Interviewer: The site centres on a methionine in one of the target's helices, where the nanobody's framework and two of its loops meet. The target is an EthD domain-containing protein from saccharomyceta: MAFSILIFIYRKAGVTPEDFRTHCQTKLVPLHKEIAGEHYALSHTAHYIQRTEGPKVDGNTKRNPTTPATVFMGTQADADWEAIAILEFRDQAHFQAYLGLMMVPENAARIAETEGVVIDNSKTTIVAVGATEVNKKD

The starting nanobody, numbered sequentially rather than by an antibody scheme, is: QVQLVESGGGLVQAGGSLRLSCAASGSTSEINATGWYRQAPGKERELVAAIWIRSGFTYYADSVKGRFTISRDNAKNTVYLQMNSLKPEDTAVYYCAALDRATRKFYWGQGTQVTVSS

Here is the predicted structure of the unmutated complex.
């Protein structure tokens, strides 16, 4: 049975949305692939929130004082995460092998150093996906 | 900020059992997971088992699956490693480690010796 996780990732203050995305894709993803080797996820999908640059306004967050999200419903606070990542594994055993490698102290230290350039881990959230339903236009 | 104290190590005959304890104190609110690592003489420290505090999700190294069980007592803020069917190869210093989710750094205990005689 497939096993997937969903990760909410927050951008560190002072890092631009562009630098965040570039660093995640060019430094962090390759590092995870290197460390995980054959146990890397079958797929890693990352969605980065759409932001525009503008003046500081009331209602923007402390993390994004001049880079509000394009919000259609809700508040800027509701949309203060920077990226959602979905990792799909063949099964729970595949995920556990991956996790064991991430928990090796030397590996964890390398990941933490690379993440710390752009990620505010104080709010990082990782959850298991319970069910996936796909509904397509007829 | 987080102190970890291991206990329960000792000398045991092959086939025997031991229960290790890891009591956490201090500022534990950011601790995401607690694990047991071991280091035998001349070898690198290896992850043996881990438990994610809030979900109860567990990890075991292949070498200990079916013999070791990690668990947590929420009331005592203590994580246990029940080690059954012990083998001489399990002889090592066992370290408790706690992972801070915000900093991604580990807090380490002092270690407790487990010696399994043949």
């Amino acid at each position: 049975m497939a096993f997937s996780i969903l990760i909410f990732i927050y951008r560190k203050a002072g890092v631009t949305p562009e630098d965040f995305r570039t660093h995640c894709q060019t430094k962090l993803v390759p590092l995870h692939k290197e460390i995980a080797g054959e146990h890397y996820a079958l797929s890693h999908t990352a969605h980065y929130i759409q932001r525009t640059e503008g003046p500081k306004v009331d209602g923007n967050t402390k993390r994004n004082p001049t880079t509000p999200a394009t919000v259609f419903m809700g508040t800027q606070a509701d949309a203060d995460w920077e990226a959602i990542a979905i990792l799909e594994f063949r099964d729970q055993a595949h995920f556990q092998a991956y996790l064991g490698l991430m928990m090796v102290p030397e590996n964890a230290a390398r990941i933490a150093e690379t993440e710390g350039v752009v990620i505010d881990n104080s709010k990082t959230t990782i959850v298991a996906v319970g069910a996936t339903e796909v509904n397509k236009k007829d | 900020q987080v102190q970890l104290v291991e206990s329960g190590g000792g000398l045991v005959q092959a086939g025997g059992s031991l229960r290790l304890s890891c009591a956490a104190s201090g500022s534990t609110s950011e601790i995401n997971a607690t694990g047991w690592y071991r280091q035998a003489p001349g070898k690198e420290r290896e992850l043996v088992a881990a438990i994610w505090i809030r979900s109860g999700f567990t990890y075991y190294a292949d070498s200990v699956k079916g013999r070791f069980t990690i668990s947590r007592d929420n009331a005592k803020n203590t994580v246990y490693l029940q080690m059954n069917s012990l083998k001489p190869e399990d002889t090592a210093v066992y370290y408790c480690a706690a992972l801070d989710r915000a900093t991604r750094k580990f807090y380490w205990g002092q270690g407790t010796q487990v010696t399994v005689s043949s």

What kind of evidence do we have?

Designer: Every structure here, and every gain, loss or tie in binding, is a computed estimate rather than a measurement.

Interviewer: Take R104F, in the binder's CDR3. The arginine lies against target A112 and N121 and forms a salt bridge with E115. How well does this mutant bind?

Designer: Less well than the start, the predictions say. Phenylalanine touches target N121 and T124 but cannot pair with E115, which probably explains the loss.

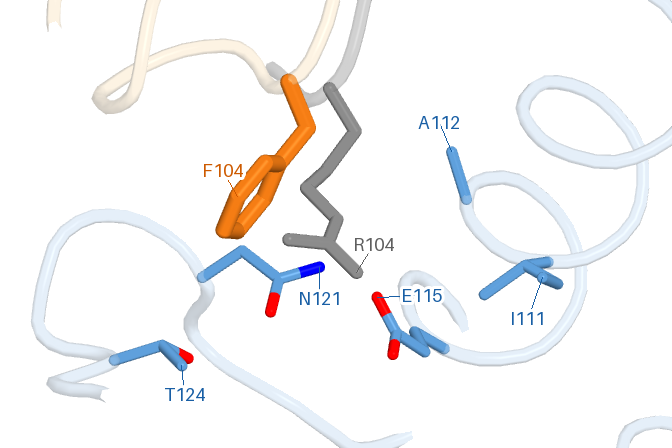
R104F beside target A112, E115, N121 and T124, with the old side chain gray, the new one orange and the target's residues blue. In every panel, a dashed line is a polar contact in that particular model; the text counts only contacts that most of the models share.

Interviewer: In CDR2, Y59 rests on target Q96 and G100. Is Y59V stronger or weaker?

Designer: Weaker, as modelled. Valine touches target Q96 and L99 but leaves G100, and binder L47 loses target M103, the central methionine. A broad ring may better cover the flat patch a glycine creates.

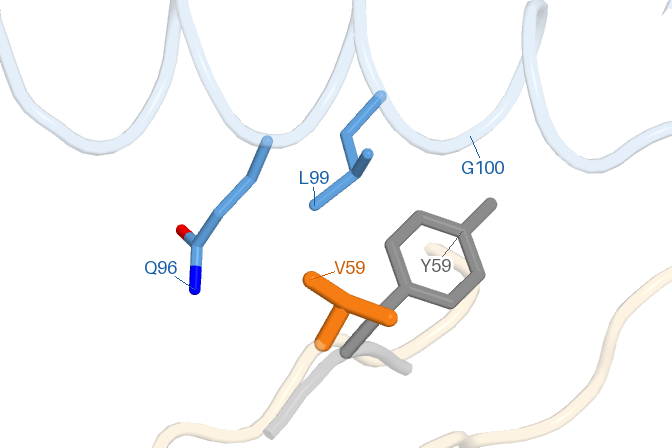
Y59V with target Q96, L99 and G100.

Interviewer: Back at the arginine paired with target E115, does R104N hurt or help?

Designer: It is predicted to hurt. Asparagine only grazes target A112, E115 and N121. Polarity alone seems insufficient without arginine's reach and charge.

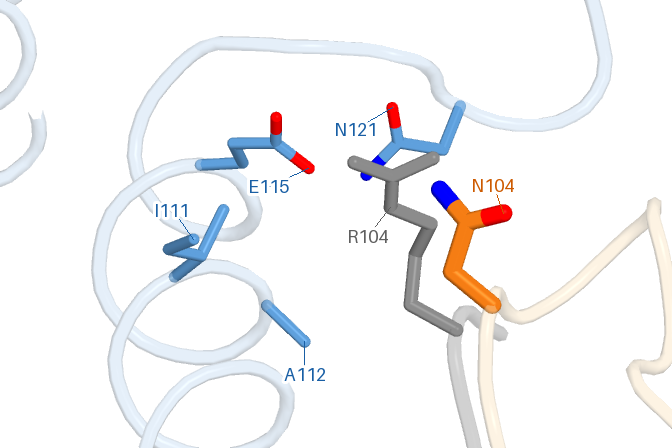
R104N with target A112, E115 and N121.

Interviewer: F106, in CDR3, sits against target M103 and A108. Which word fits F106V, stronger or weaker?

Designer: Weaker, by the calculation. Valine makes no lasting contact, and binder R101 and A102 both lose target S122. The ring may brace the whole loop.

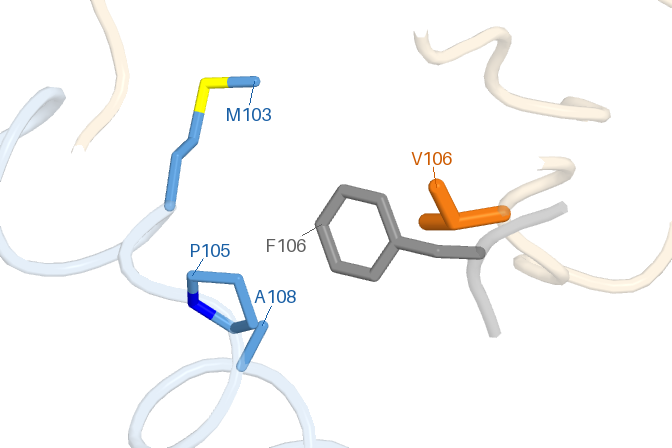
F106V with target M103, P105 and A108.

Interviewer: Binder R101 hydrogen-bonds to the backbone of target S122. Does R101S bind more or less avidly?

Designer: Less avidly, in the model. Serine just brushes target N121 and is probably too short to make that bond.

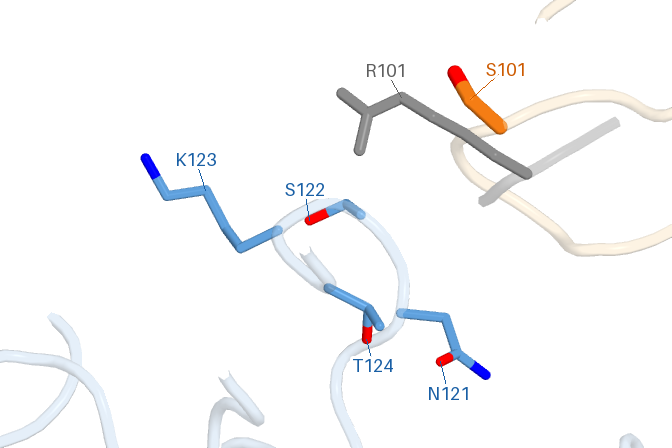
R101S with target N121 and S122.

Interviewer: Now W52F, F57I and R101I together. In CDR2, W52 covers target L99 and M103, and F57 covers Q92, F95 and Q96, while R101 holds S122. Is binding raised, lowered or preserved?

Designer: Predicted binding is lowered sharply. F52 keeps only target L99, I57 skims Q92 and Q96, and I101 has no stable partner. Other CDR3 contacts shift too. The interface appears loosened in several places, and no single change can take the blame.

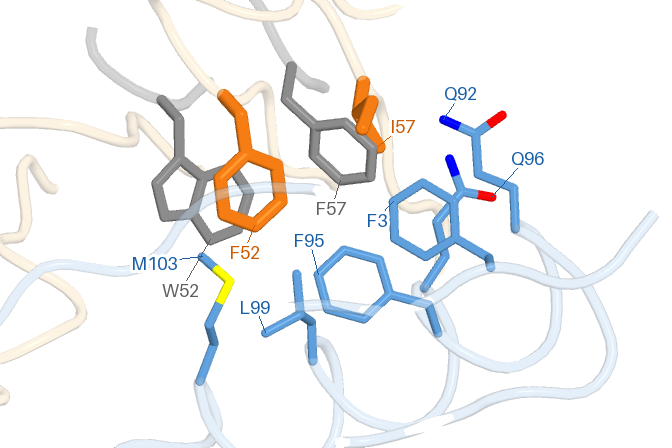
F57I and W52F with target Q92, F95, Q96, L99 and M103.

Interviewer: With W52F alone, replacing the ring over target L99 and M103, how well does it bind?

Designer: About as well as before, we expect. Phenylalanine keeps both contacts, although binder F106 slips off M103. A smaller aromatic seems sufficient, and we keep the starting design.

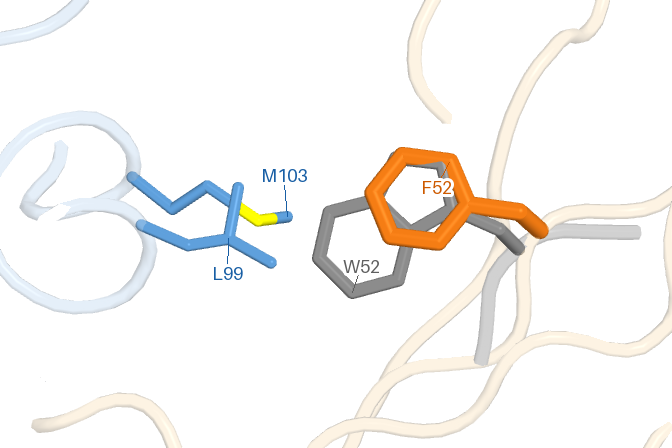
W52F with target L99 and M103.

Interviewer: A102, in CDR3, touches target S122. Is A102T stronger or weaker than the best design so far?

Designer: Neither; it is computed to be on par. Threonine still touches S122, and binder R104 gains a hydrogen bond to target N121, without evident benefit.

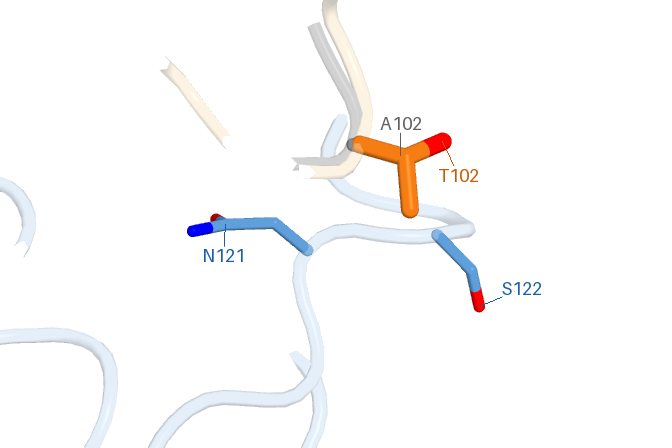
A102T with target N121 and S122.

Interviewer: Its neighbour T103 hardly reaches target A112. Does T103W help or hurt?

Designer: It hurts, according to the prediction. Tryptophan settles on target L99, M102 and M103, and binder A50 and R101 gain contacts. But R104 loses its salt bridge, F106 loses M103 and A102 loses S122. The bulky ring seems to displace more useful interactions than it adds.

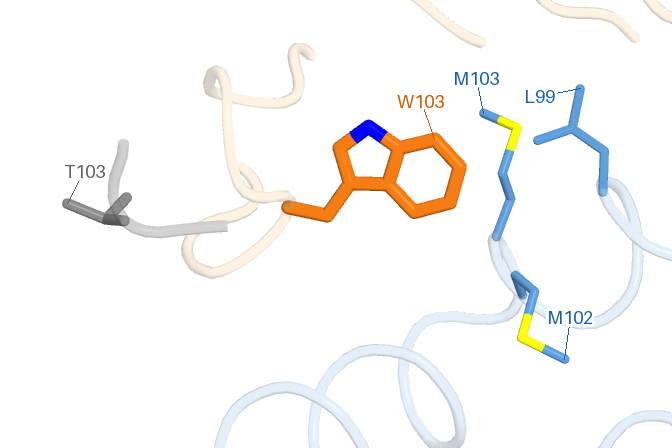
T103W with target L99, M102 and M103, the old binder laid onto the new pose.

Interviewer: F57S replaces the ring lying on target Q92, F95 and Q96. Stronger or weaker?

Designer: Much weaker, as predicted. Serine holds none of them. That helix face probably needs a sizeable nonpolar side chain to cover it.

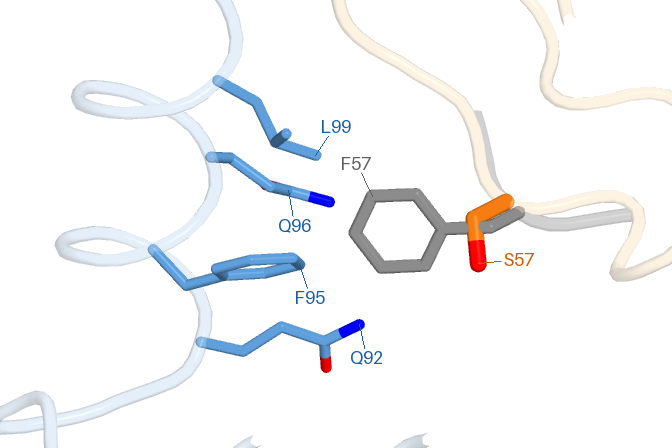
F57S with target Q92, F95 and Q96.

Interviewer: A102S changes the alanine against target S122. More or less avid?

Designer: Apparently neither; modelled binding looks unchanged. Serine keeps the contact, as threonine does, so this position seems tolerant of small residues.

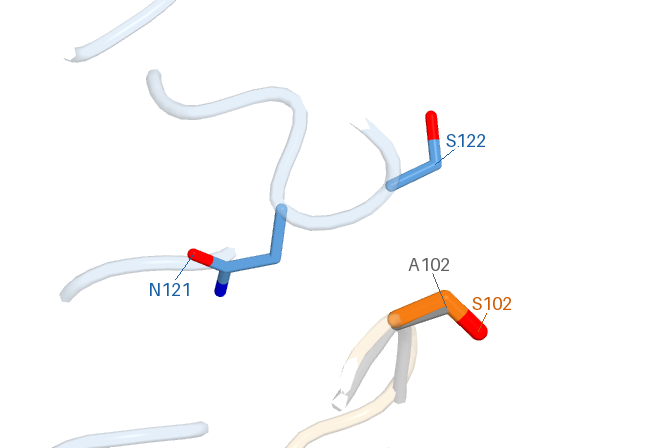
A102S with target N121 and S122.

Interviewer: N32, in CDR1, has no consistent target contact. Does N32L raise, lower or preserve binding?

Designer: It raises predicted binding, and this becomes the best design so far. Leucine makes no steady contact either. However, binder A33 and A50 now meet target M103, and L47 meets G100, while Y59 loses Q96 and A102 loses S122. The effect looks indirect, and the contacts don't reveal its cause.

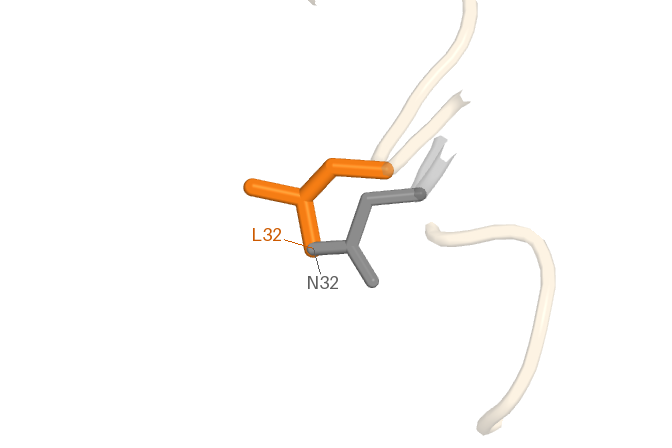
N32L, with no target residue close enough to be drawn.

Interviewer: On that background comes L99K. The binder's own L99, in CDR3, only grazes target M103. How well does it bind?

Designer: Better, the model suggests, so we carry it forward. Lysine lies against target M103 and hydrogen-bonds to the backbone of M102, while binder A102 regains S122. Its carbon chain probably suits the methionine, leaving its amine to reach a carbonyl near the helix end.

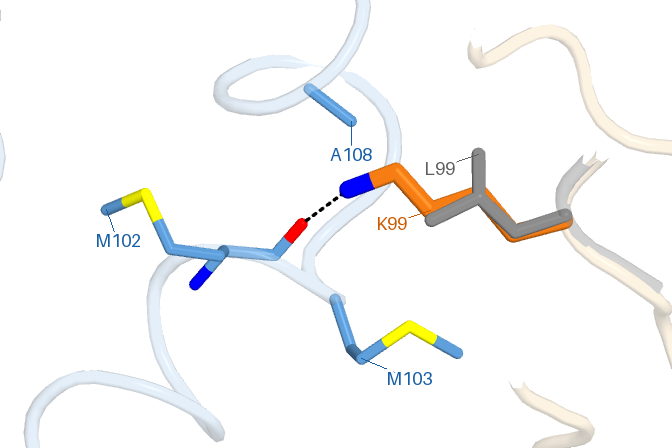
L99K with target M102, M103 and A108.

Interviewer: Next are A50S, R101M and F106Y. A50, in CDR2, touches target M103, R101 bonds to S122, and F106 now covers M103, P105 and A108. Stronger or weaker than the best design so far?

Designer: Far weaker in the prediction, which yields no reliable bound arrangement. Adding hydroxyls beside a nonpolar patch and removing a hydrogen-bond donor could each be costly, but we cannot separate them.

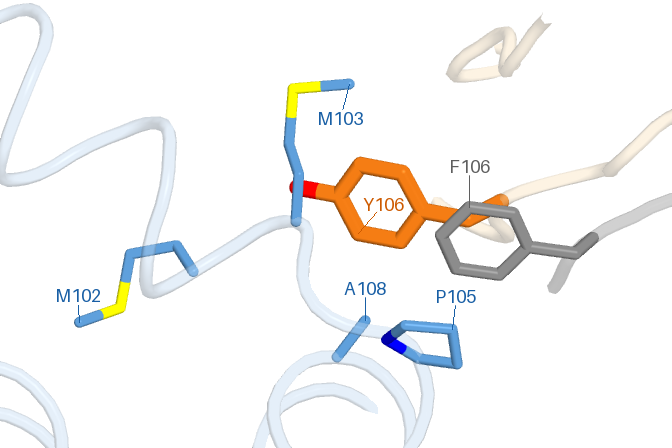
F106Y with target M103, P105 and A108.

Interviewer: Consider F57I, D100M and A102V together. F57 now touches target F3, Q92, F95 and Q96. In CDR3, D100 has no steady partner and A102 touches S122. Help or hurt?

Designer: They are predicted to help, and all three stay. I57 trades target F3 for L99, V102 adds N121, and binder Y59 gains A97. M100 has no stable contact. Closer nonpolar packing may contribute, but no change earns individual credit. F57I also appears in the earlier mutant with W52F and R101I, so its context probably matters.

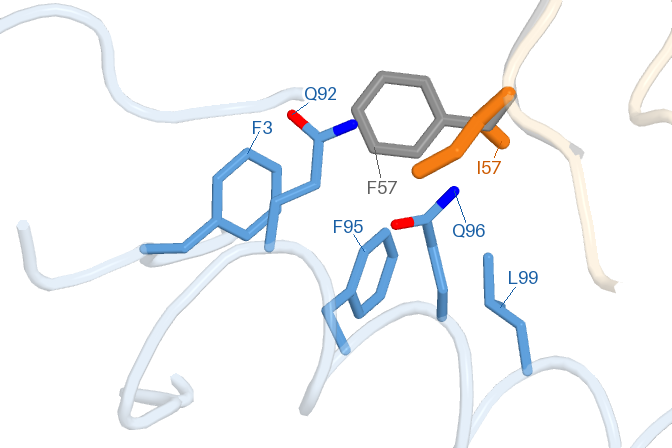
F57I with target F3, Q92, F95, Q96 and L99.

Interviewer: I57 now covers target Q92, F95, Q96 and L99. Is I57L stronger or weaker?

Designer: Neither; they are computed to be about equal. Leucine loses L99 but keeps the rest, suggesting that nonpolar bulk matters more than exact branching. Isoleucine stays.

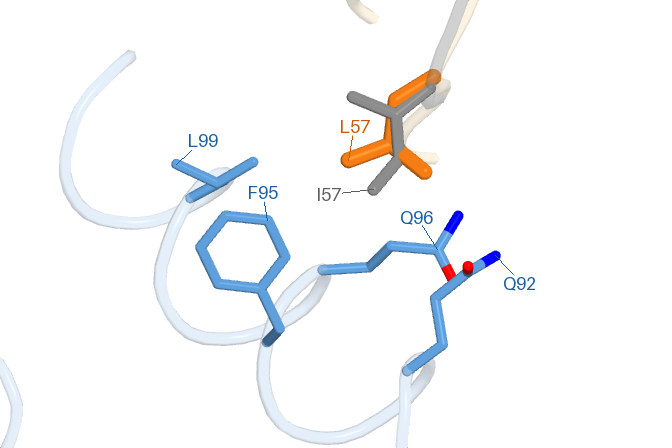
I57L with target Q92, F95, Q96 and L99.

Interviewer: Which design comes out best overall?

Designer: The one carrying N32L, F57I, L99K, D100M and A102V. It is predicted to bind far better than the start, with a confidently modelled interface. Its sequence is: QVQLVESGGGLVQAGGSLRLSCAASGSTSEILATGWYRQAPGKERELVAAIWIRSGITYYADSVKGRFTISRDNAKNTVYLQMNSLKPEDTAVYYCAAKMRVTRKFYWGQGTQVTVSS

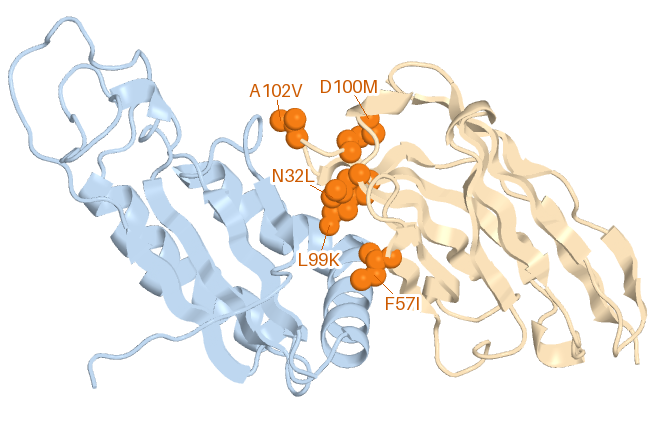
The whole final complex, target pale blue and binder pale orange, with side chains that differ from the start as orange spheres.

Interviewer: So what does this target want from a binder?

Designer: The predictions favor a largely nonpolar cradle around target M103, formed by binder A33, L47, A50, an aromatic at 52 and F106. Framework Y37 bonds to that methionine's backbone and joins W108 against target P105, though neither is varied here. Along the helix from target Q92 to G100, they favor a sizeable hydrophobic residue at binder 57 and tyrosine at 59.

They also favor long, positive side chains in CDR3: K99 for the backbone of target M102, R101 for that of S122, and R104 for E115. Binder 102 accepts several small residues, and leucine at 32 appears to help indirectly. The changes they argue against are serine at 57, valine at 59 or 106, tryptophan at 103, and giving up either of those arginines.